# Shaping a nanobody against a DUF3077 domain-containing protein

Our target was a DUF3077 domain-containing protein. The site combined strand residues with neighbouring helices, loops and the C-terminal tail.

Here is the target sequence: MPTLKRFSVQGTAVGSEQSIQLDEISILAEPDTLRALGEFLIKAATDMAADGLEHVHLQEVIEGFSHERHVDFIALNRALILPA

And here is the starting nanobody: EVQLVESGGGVVQPGGSLRLSCAASGFTISRYFLYWYRQAAGIERELIASIGQLGNTRYVDSVKGRFTISRDNSENTMYLQMNSLRAEDTGLYYCAAYRVDTDRERTYKYWGQGTLVTVSS

Numbering runs sequentially along each chain, without an antibody scheme. Every structure and binding effect you will meet was inferred by computation rather than observed. Each mutant was made from, and compared with, the best design so far, which I'll call the reference.

## V100Y

Let's begin in the binder's CDR3, where V100 rested against target L76 and I81. With tyrosine there, the mutant was predicted to bind more tightly, and it became the reference. The ring kept L76 and traded I81 for target Q10. Its longer reach probably outweighed a few contacts lost elsewhere.

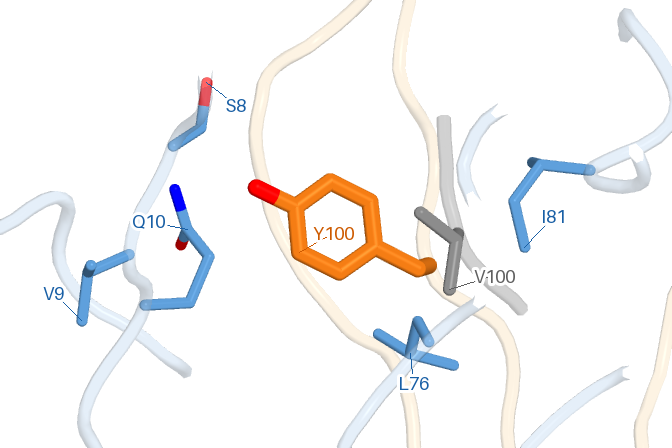
V100Y beside target Q10, L76 and I81, with the old side chain gray, the new one orange and target residues blue. Dashes in these pictures mark polar contacts in a single prediction; a bond that most other predictions lack is treated as absent in the text.

## D103E

Further along CDR3, D103 only grazed target A84. Lengthening it to glutamate left predicted affinity about the same, so the reference stayed. Glutamate also just brushed A84, suggesting that the extra reach found nothing useful.

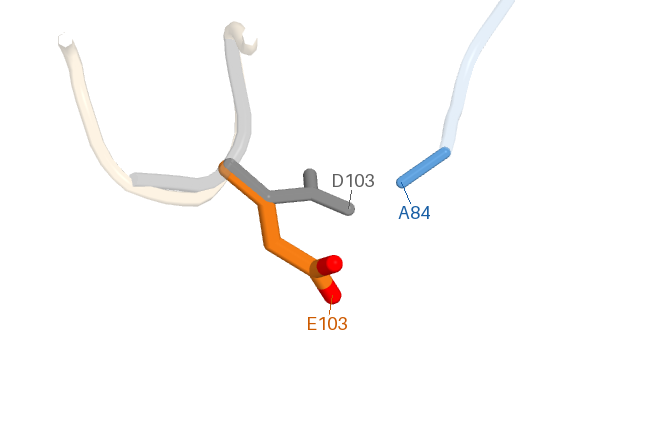
D103E near target A84.

## Y98W/Y100V/K109R

These replacements all fell in CDR3. Y98 lay against target I74 and L76, Y100 against target Q10 and L76, and K109 had no steady partner. The mutant was expected to be a far weaker binder. No reliable pose emerged. Undoing the earlier tyrosine gain may have contributed, but we cannot apportion the loss.

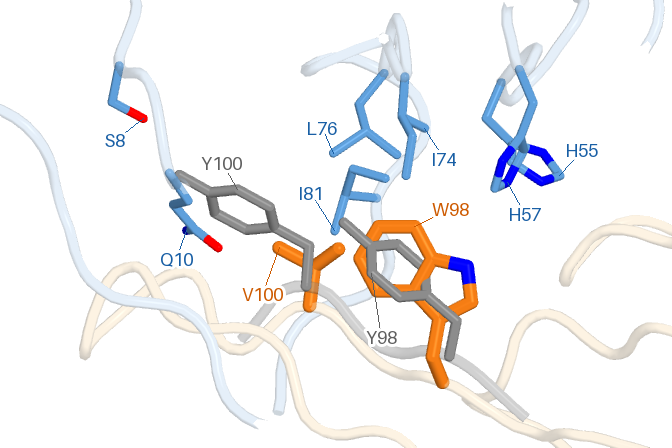
Y100V and Y98W with target Q10, I74, L76 and I81.

## T107N

In CDR3, T107 touched target Q10 and S19, hydrogen-bonding to S19 through both backbone and side chain. With asparagine, predicted affinity fell sharply. The binder could not be placed with confidence, so I can only suggest that the longer amide fitted poorly where compact, branched threonine had sat.

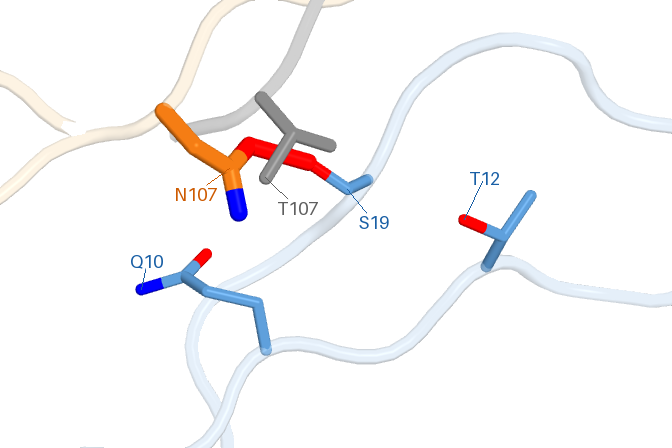
T107N beside target Q10, T12 and S19.

## R106K

Next door in the binder, R106 skimmed target Q10, Q18 and S19. Lysine made essentially no difference to predicted affinity and was not kept. It preserved the charge and the same faint contacts, so arginine's guanidinium group apparently added little.

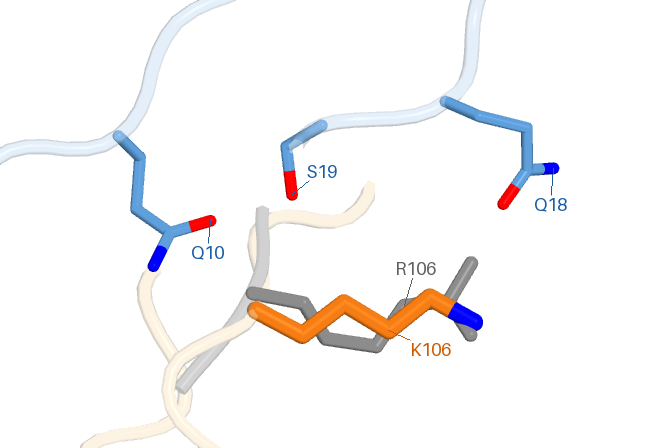
R106K near target Q10, Q18 and S19.

## S30F/R31W/Y98W

Now consider a set of aromatic replacements. In CDR1, S30 brushed target L82 and R31 hydrogen-bonded to the backbone of target P83, while CDR3's Y98 met target I74 and L76. The modelled interface deteriorated greatly.

F30 settled against L82 and W98 kept its predecessor's partners, but W31 lost the bond to the tail. Binder G55 and N56 also lost backbone bonds to target E54. The added packing and new bonds elsewhere apparently could not compensate.

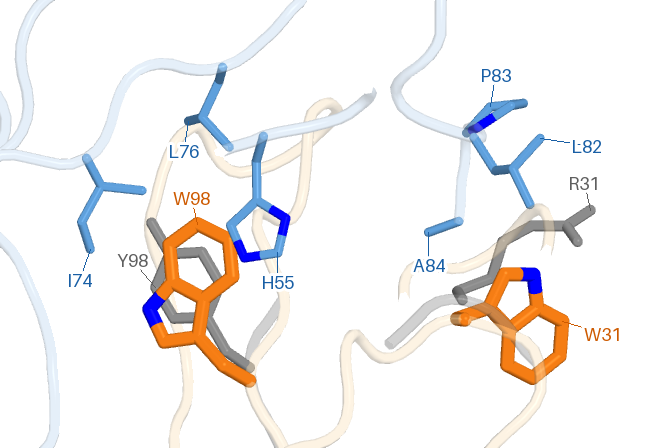
R31W and Y98W with target I74, L76, L82 and P83.

## T107A

What about trimming the binder's T107, which lay against target Q10 and S19? Alanine was predicted to weaken binding. The backbone bond to S19 survived, but the side-chain bond and packing went. The penalty was milder than with asparagine, suggesting that this spot tolerated a smaller residue more readily than a longer one.

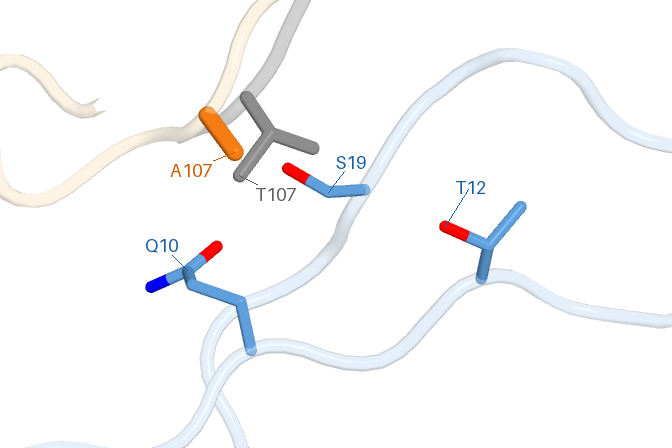
T107A beside target Q10, T12 and S19.

## R31K/G52S

Binder R31 held the backbone of target P83, and G52 in CDR2 lay just within reach of target E54. This mutant was predicted to bind far more weakly.

Yet K31 bonded to the backbones of target P83 and A84, and S52 bonded to E54. Meanwhile, binder Q53 and G55 lost their backbone bonds to E54. Perhaps serine disturbed a glycine-dependent loop shape that cradled the carboxylate, although its effect was not isolated.

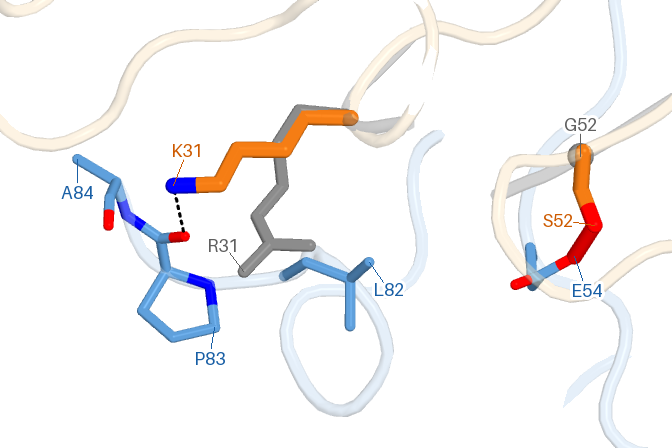
R31K and G52S with target E54, P83 and A84.

## R31N/R106Q/T107Q

Here amides replaced binder R31, bonded to target P83; R106, loosely beside target Q10, Q18 and S19; and T107, bonded to S19. Predicted affinity fell steeply. N31 hardly reached the tail, and Q106 remained peripheral. Q107 still packed but no longer hydrogen-bonded to S19. Losing bonds in separate parts of the site plausibly added up.

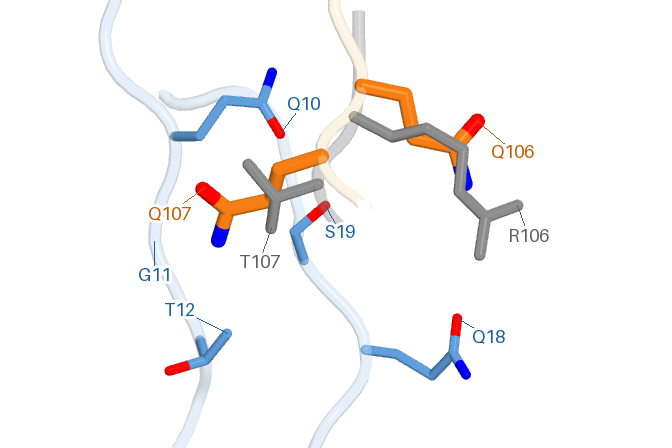
T107Q and R106Q near target Q10, Q18 and S19.

## Y100V/T102S/E105D

Within CDR3, Y100 contacted target Q10 and L76, and T102 grazed target I81. E105 formed a salt bridge with target R6, hydrogen-bonded to S8 and Q10, and leaned on Q21. Together, the replacements were predicted to weaken binding severely. There was no trustworthy pose to inspect. Every side chain became smaller, so lost reach is one possible explanation.

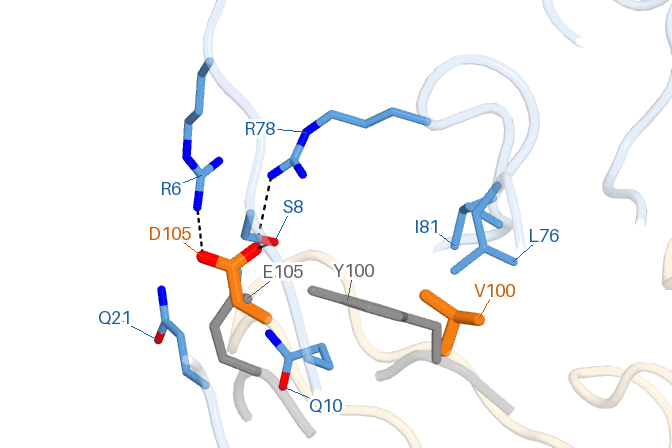
E105D and Y100V with target R6, S8, Q10 and L76.

## G52E/R58H

Back in CDR2, G52 sat near target E54, while R58 lay across target L53 and V56 and made a salt bridge with E60. The result was expected to be a much weaker binder. Its pose was unresolved, but chemistry offers a guess: glutamate brought negative charge near E54, and the shorter, mostly neutral histidine was a poor partner for E60.

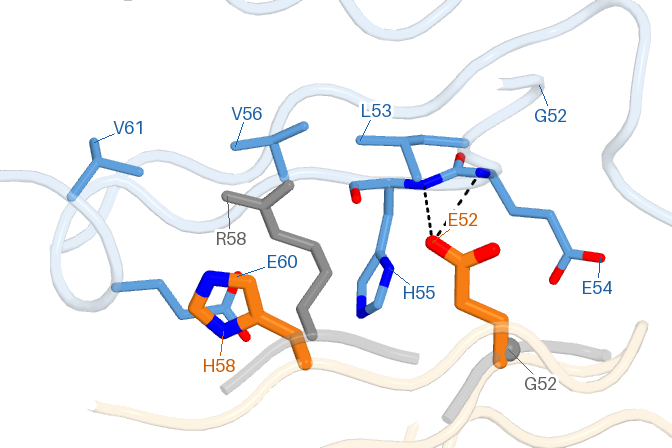
R58H and G52E with target L53, E54, V56 and E60.

## E105P

This time proline replaced the binder's E105, the partner of target R6, S8, Q10 and Q21. The modelled interface deteriorated. P105 made only a backbone-to-backbone bond with Q21, and binder T107 lost its backbone bond to target S19. Despite new bonds from binder Y98 and Y100, removing the charge and constraining the loop probably carried a net cost.

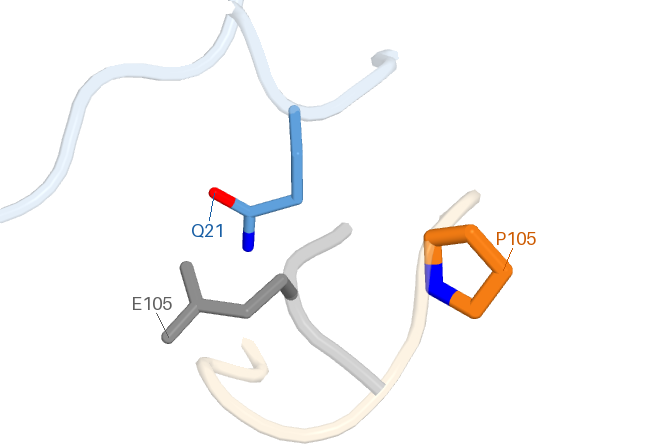
E105P near target Q21, with the old binder laid onto the new pose.

## S30M/R31Q

In CDR1 again, S30 lightly touched target L82, and R31 bonded to the backbone of target P83. Predicted affinity held roughly level, and the reference was retained. M30 stayed marginal, while Q31 kept the bond and rested on target A84. A neutral hydrogen-bond donor therefore seemed sufficient here.

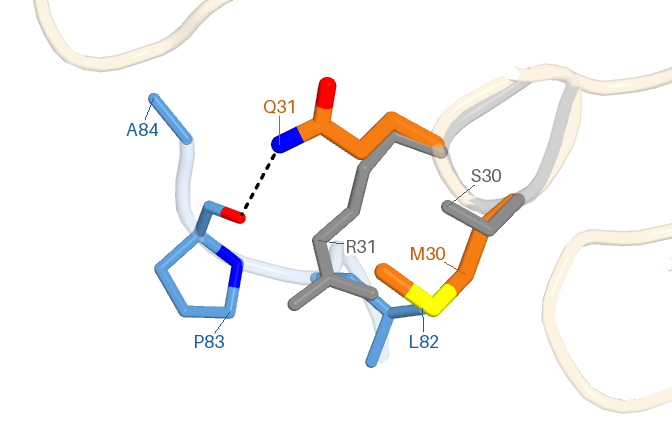
R31Q and S30M beside target L82, P83 and A84.

## Y35M/G52N

The binder's Y35, in CDR1, packed against and hydrogen-bonded to target H55 and H57, while its G52 bordered target E54. This pair was predicted to bind much more weakly. No dependable complex was obtained. Methionine lacks tyrosine's ring and hydroxyl, and asparagine may have crowded CDR2; either could have mattered.

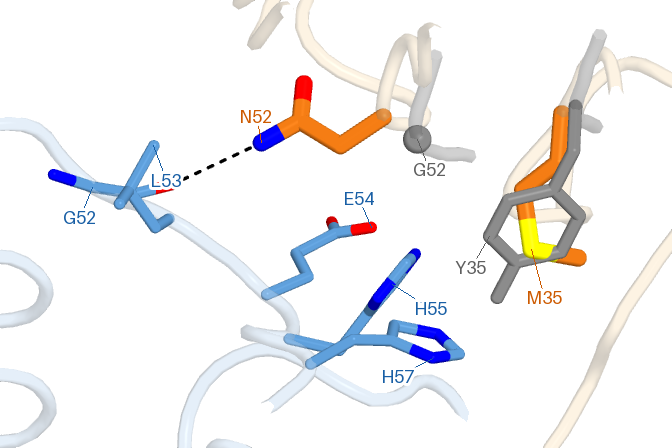
Y35M and G52N with target E54, H55 and H57.

## Y100W

Suppose we enlarge the binder's Y100, which spanned target Q10 and L76. With tryptophan, the mutant was predicted to bind about as tightly, so tyrosine stayed. The larger ring also reached target S8 and V9, but binder E105 lost its hold on target S8 and Q21. Gains and losses may have cancelled.

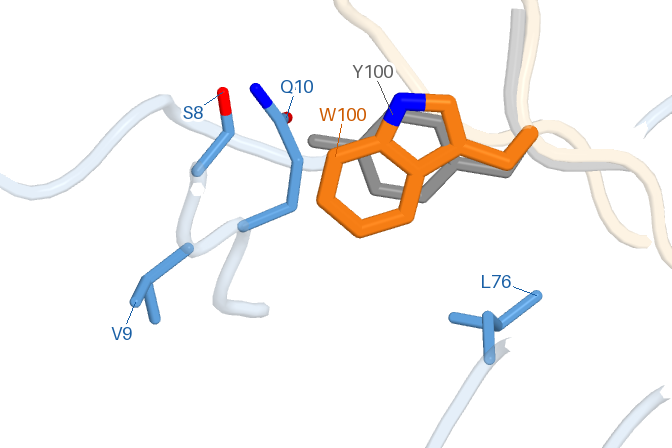
Y100W against target S8, V9, Q10 and L76.

## S30M/R58S

Binder S30 scarcely met target L82, whereas R58 engaged target L53, V56 and E60. Predicted affinity fell. M30 remained peripheral, and S58 barely reached E60, giving up the salt bridge and packing. Because S30M had appeared in a neutral pair, losing arginine was the likelier cause.

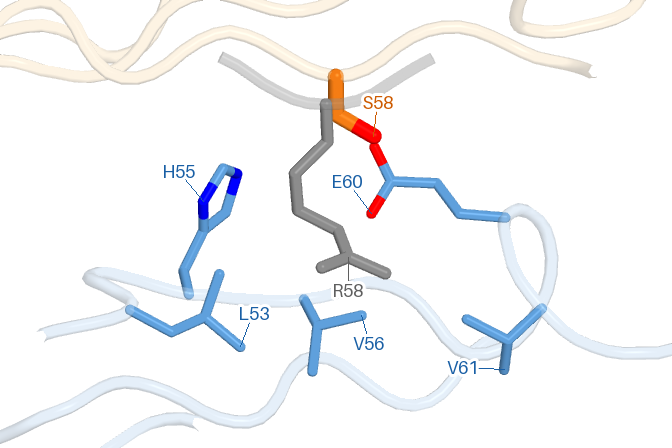
R58S beside target L53, V56 and E60.

## S50N/R106A

Both positions had only glancing contacts: CDR2's S50 with target H55 and E60, and CDR3's R106 with target Q10, Q18 and S19. The replacements were predicted to strengthen binding, and both entered the reference.

N50 now hydrogen-bonded to E60, while A106 stayed at the margin. Binder Q53 regained a bond to target L82, though binder T107 lost its side-chain bond to S19. Asparagine's reach offers a plausible explanation, but neither replacement was tested alone.

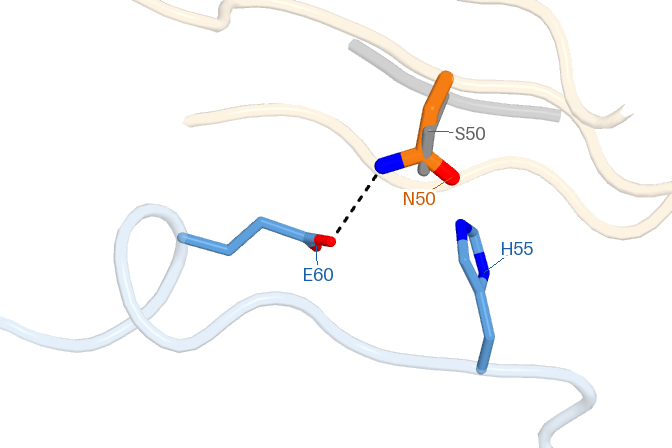
S50N with target H55 and E60.

## Y98R/T102S/R104F

In this reference's CDR3, Y98 touched target I74, T102 skimmed target I81, and R104 had no stable contact. The modelled interface improved, and this mutant became the reference.

R98 bonded to the backbone of target E17. S102 lay against target P83 and bonded to the backbones of L82 and A84. F104 nestled against target S8, V9, Q10 and L76, its backbone bonding to Q10 and Q21. The loop seemed to have resettled to engage both this patch and the tail, so the credit belongs to the set.

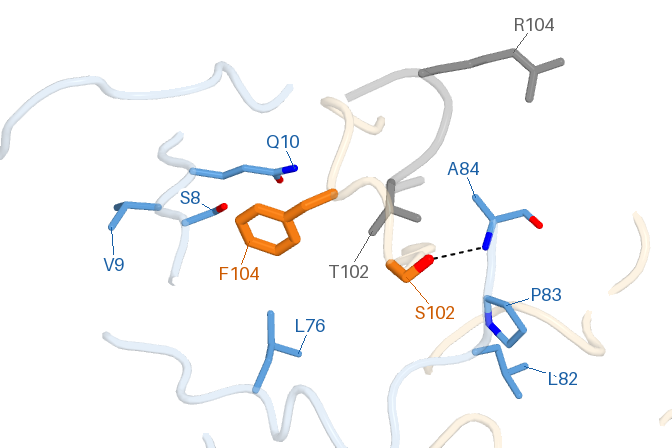
R104F and T102S with target V9, Q10, L76 and P83, with the old binder laid onto the new pose.

## G52V/F104N/E105R

Binder G52 adjoined target E54, F104 covered the patch around target V9 and L76, and E105's backbone bonded to target Q10. Predicted affinity fell a long way, leaving the reference in place. Without a credible pose, we can only speculate: valine may have strained CDR2, asparagine removed a hydrophobic ring, and arginine reversed a charge.

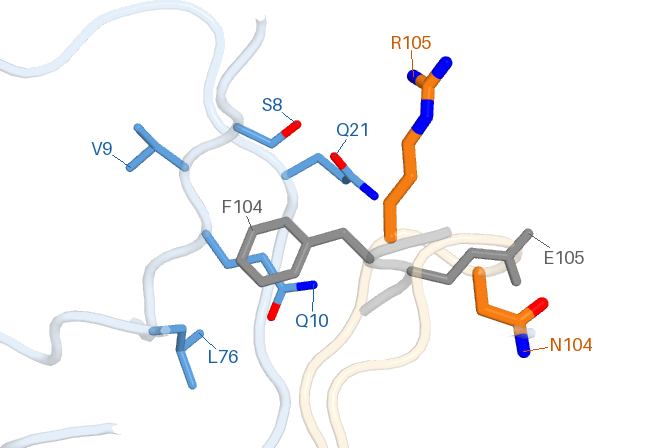
F104N and E105R with target V9, Q10, Q21 and L76, with the mutant laid onto the earlier design's pose.

## What this target wants from a binder

The best design overall carried S50N/Y98R/V100Y/T102S/R104F/R106A. It was predicted to bind far more tightly than the start, with a confidently modelled interface.

Here is its sequence: EVQLVESGGGVVQPGGSLRLSCAASGFTISRYFLYWYRQAAGIERELIANIGQLGNTRYVDSVKGRFTISRDNSENTMYLQMNSLRAEDTGLYYCAARRYDSDFEATYKYWGQGTLVTVSS

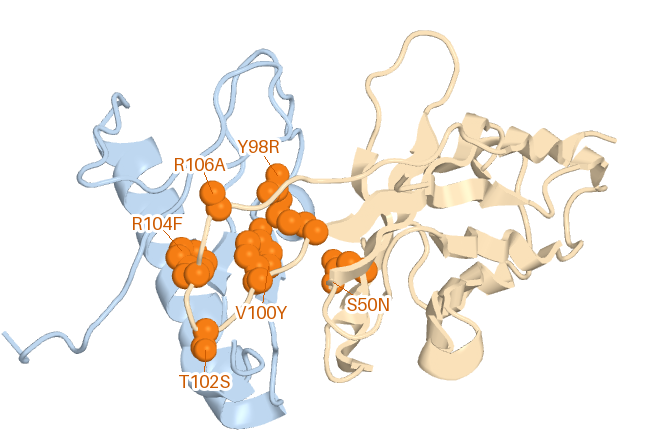
The whole final complex, with the target pale blue, the binder pale orange and side chains that differ from the start as orange spheres.

So what should you take away? Around target E54 to E60, the predictions favored tyrosine at binder position 35 against the histidines, with asparagine at 50 and arginine at 58 reaching E60. They also favored a CDR2 backbone wrapped around E54. Every mutant that replaced binder G52 was predicted to bind far more weakly, although each carried other replacements too.

In CDR3, the predictions favored an aromatic residue at 100 against target L76 and compact threonine at 107 beside target S19. As a group, they favored arginine at 98 toward target E17, serine at 102 along the tail, and phenylalanine at 104 on the patch around target V9. In CDR1, position 31 accepted arginine or glutamine as a donor to the tail's backbone.

The predictions argued against amides or alanine at binder position 107, proline at 105, and shorter side chains at 58. Like-for-like replacements at loosely engaged positions offered little. And when a replacement makes a new contact, look at what its neighbours gave up, because added contacts alone did not ensure higher predicted affinity.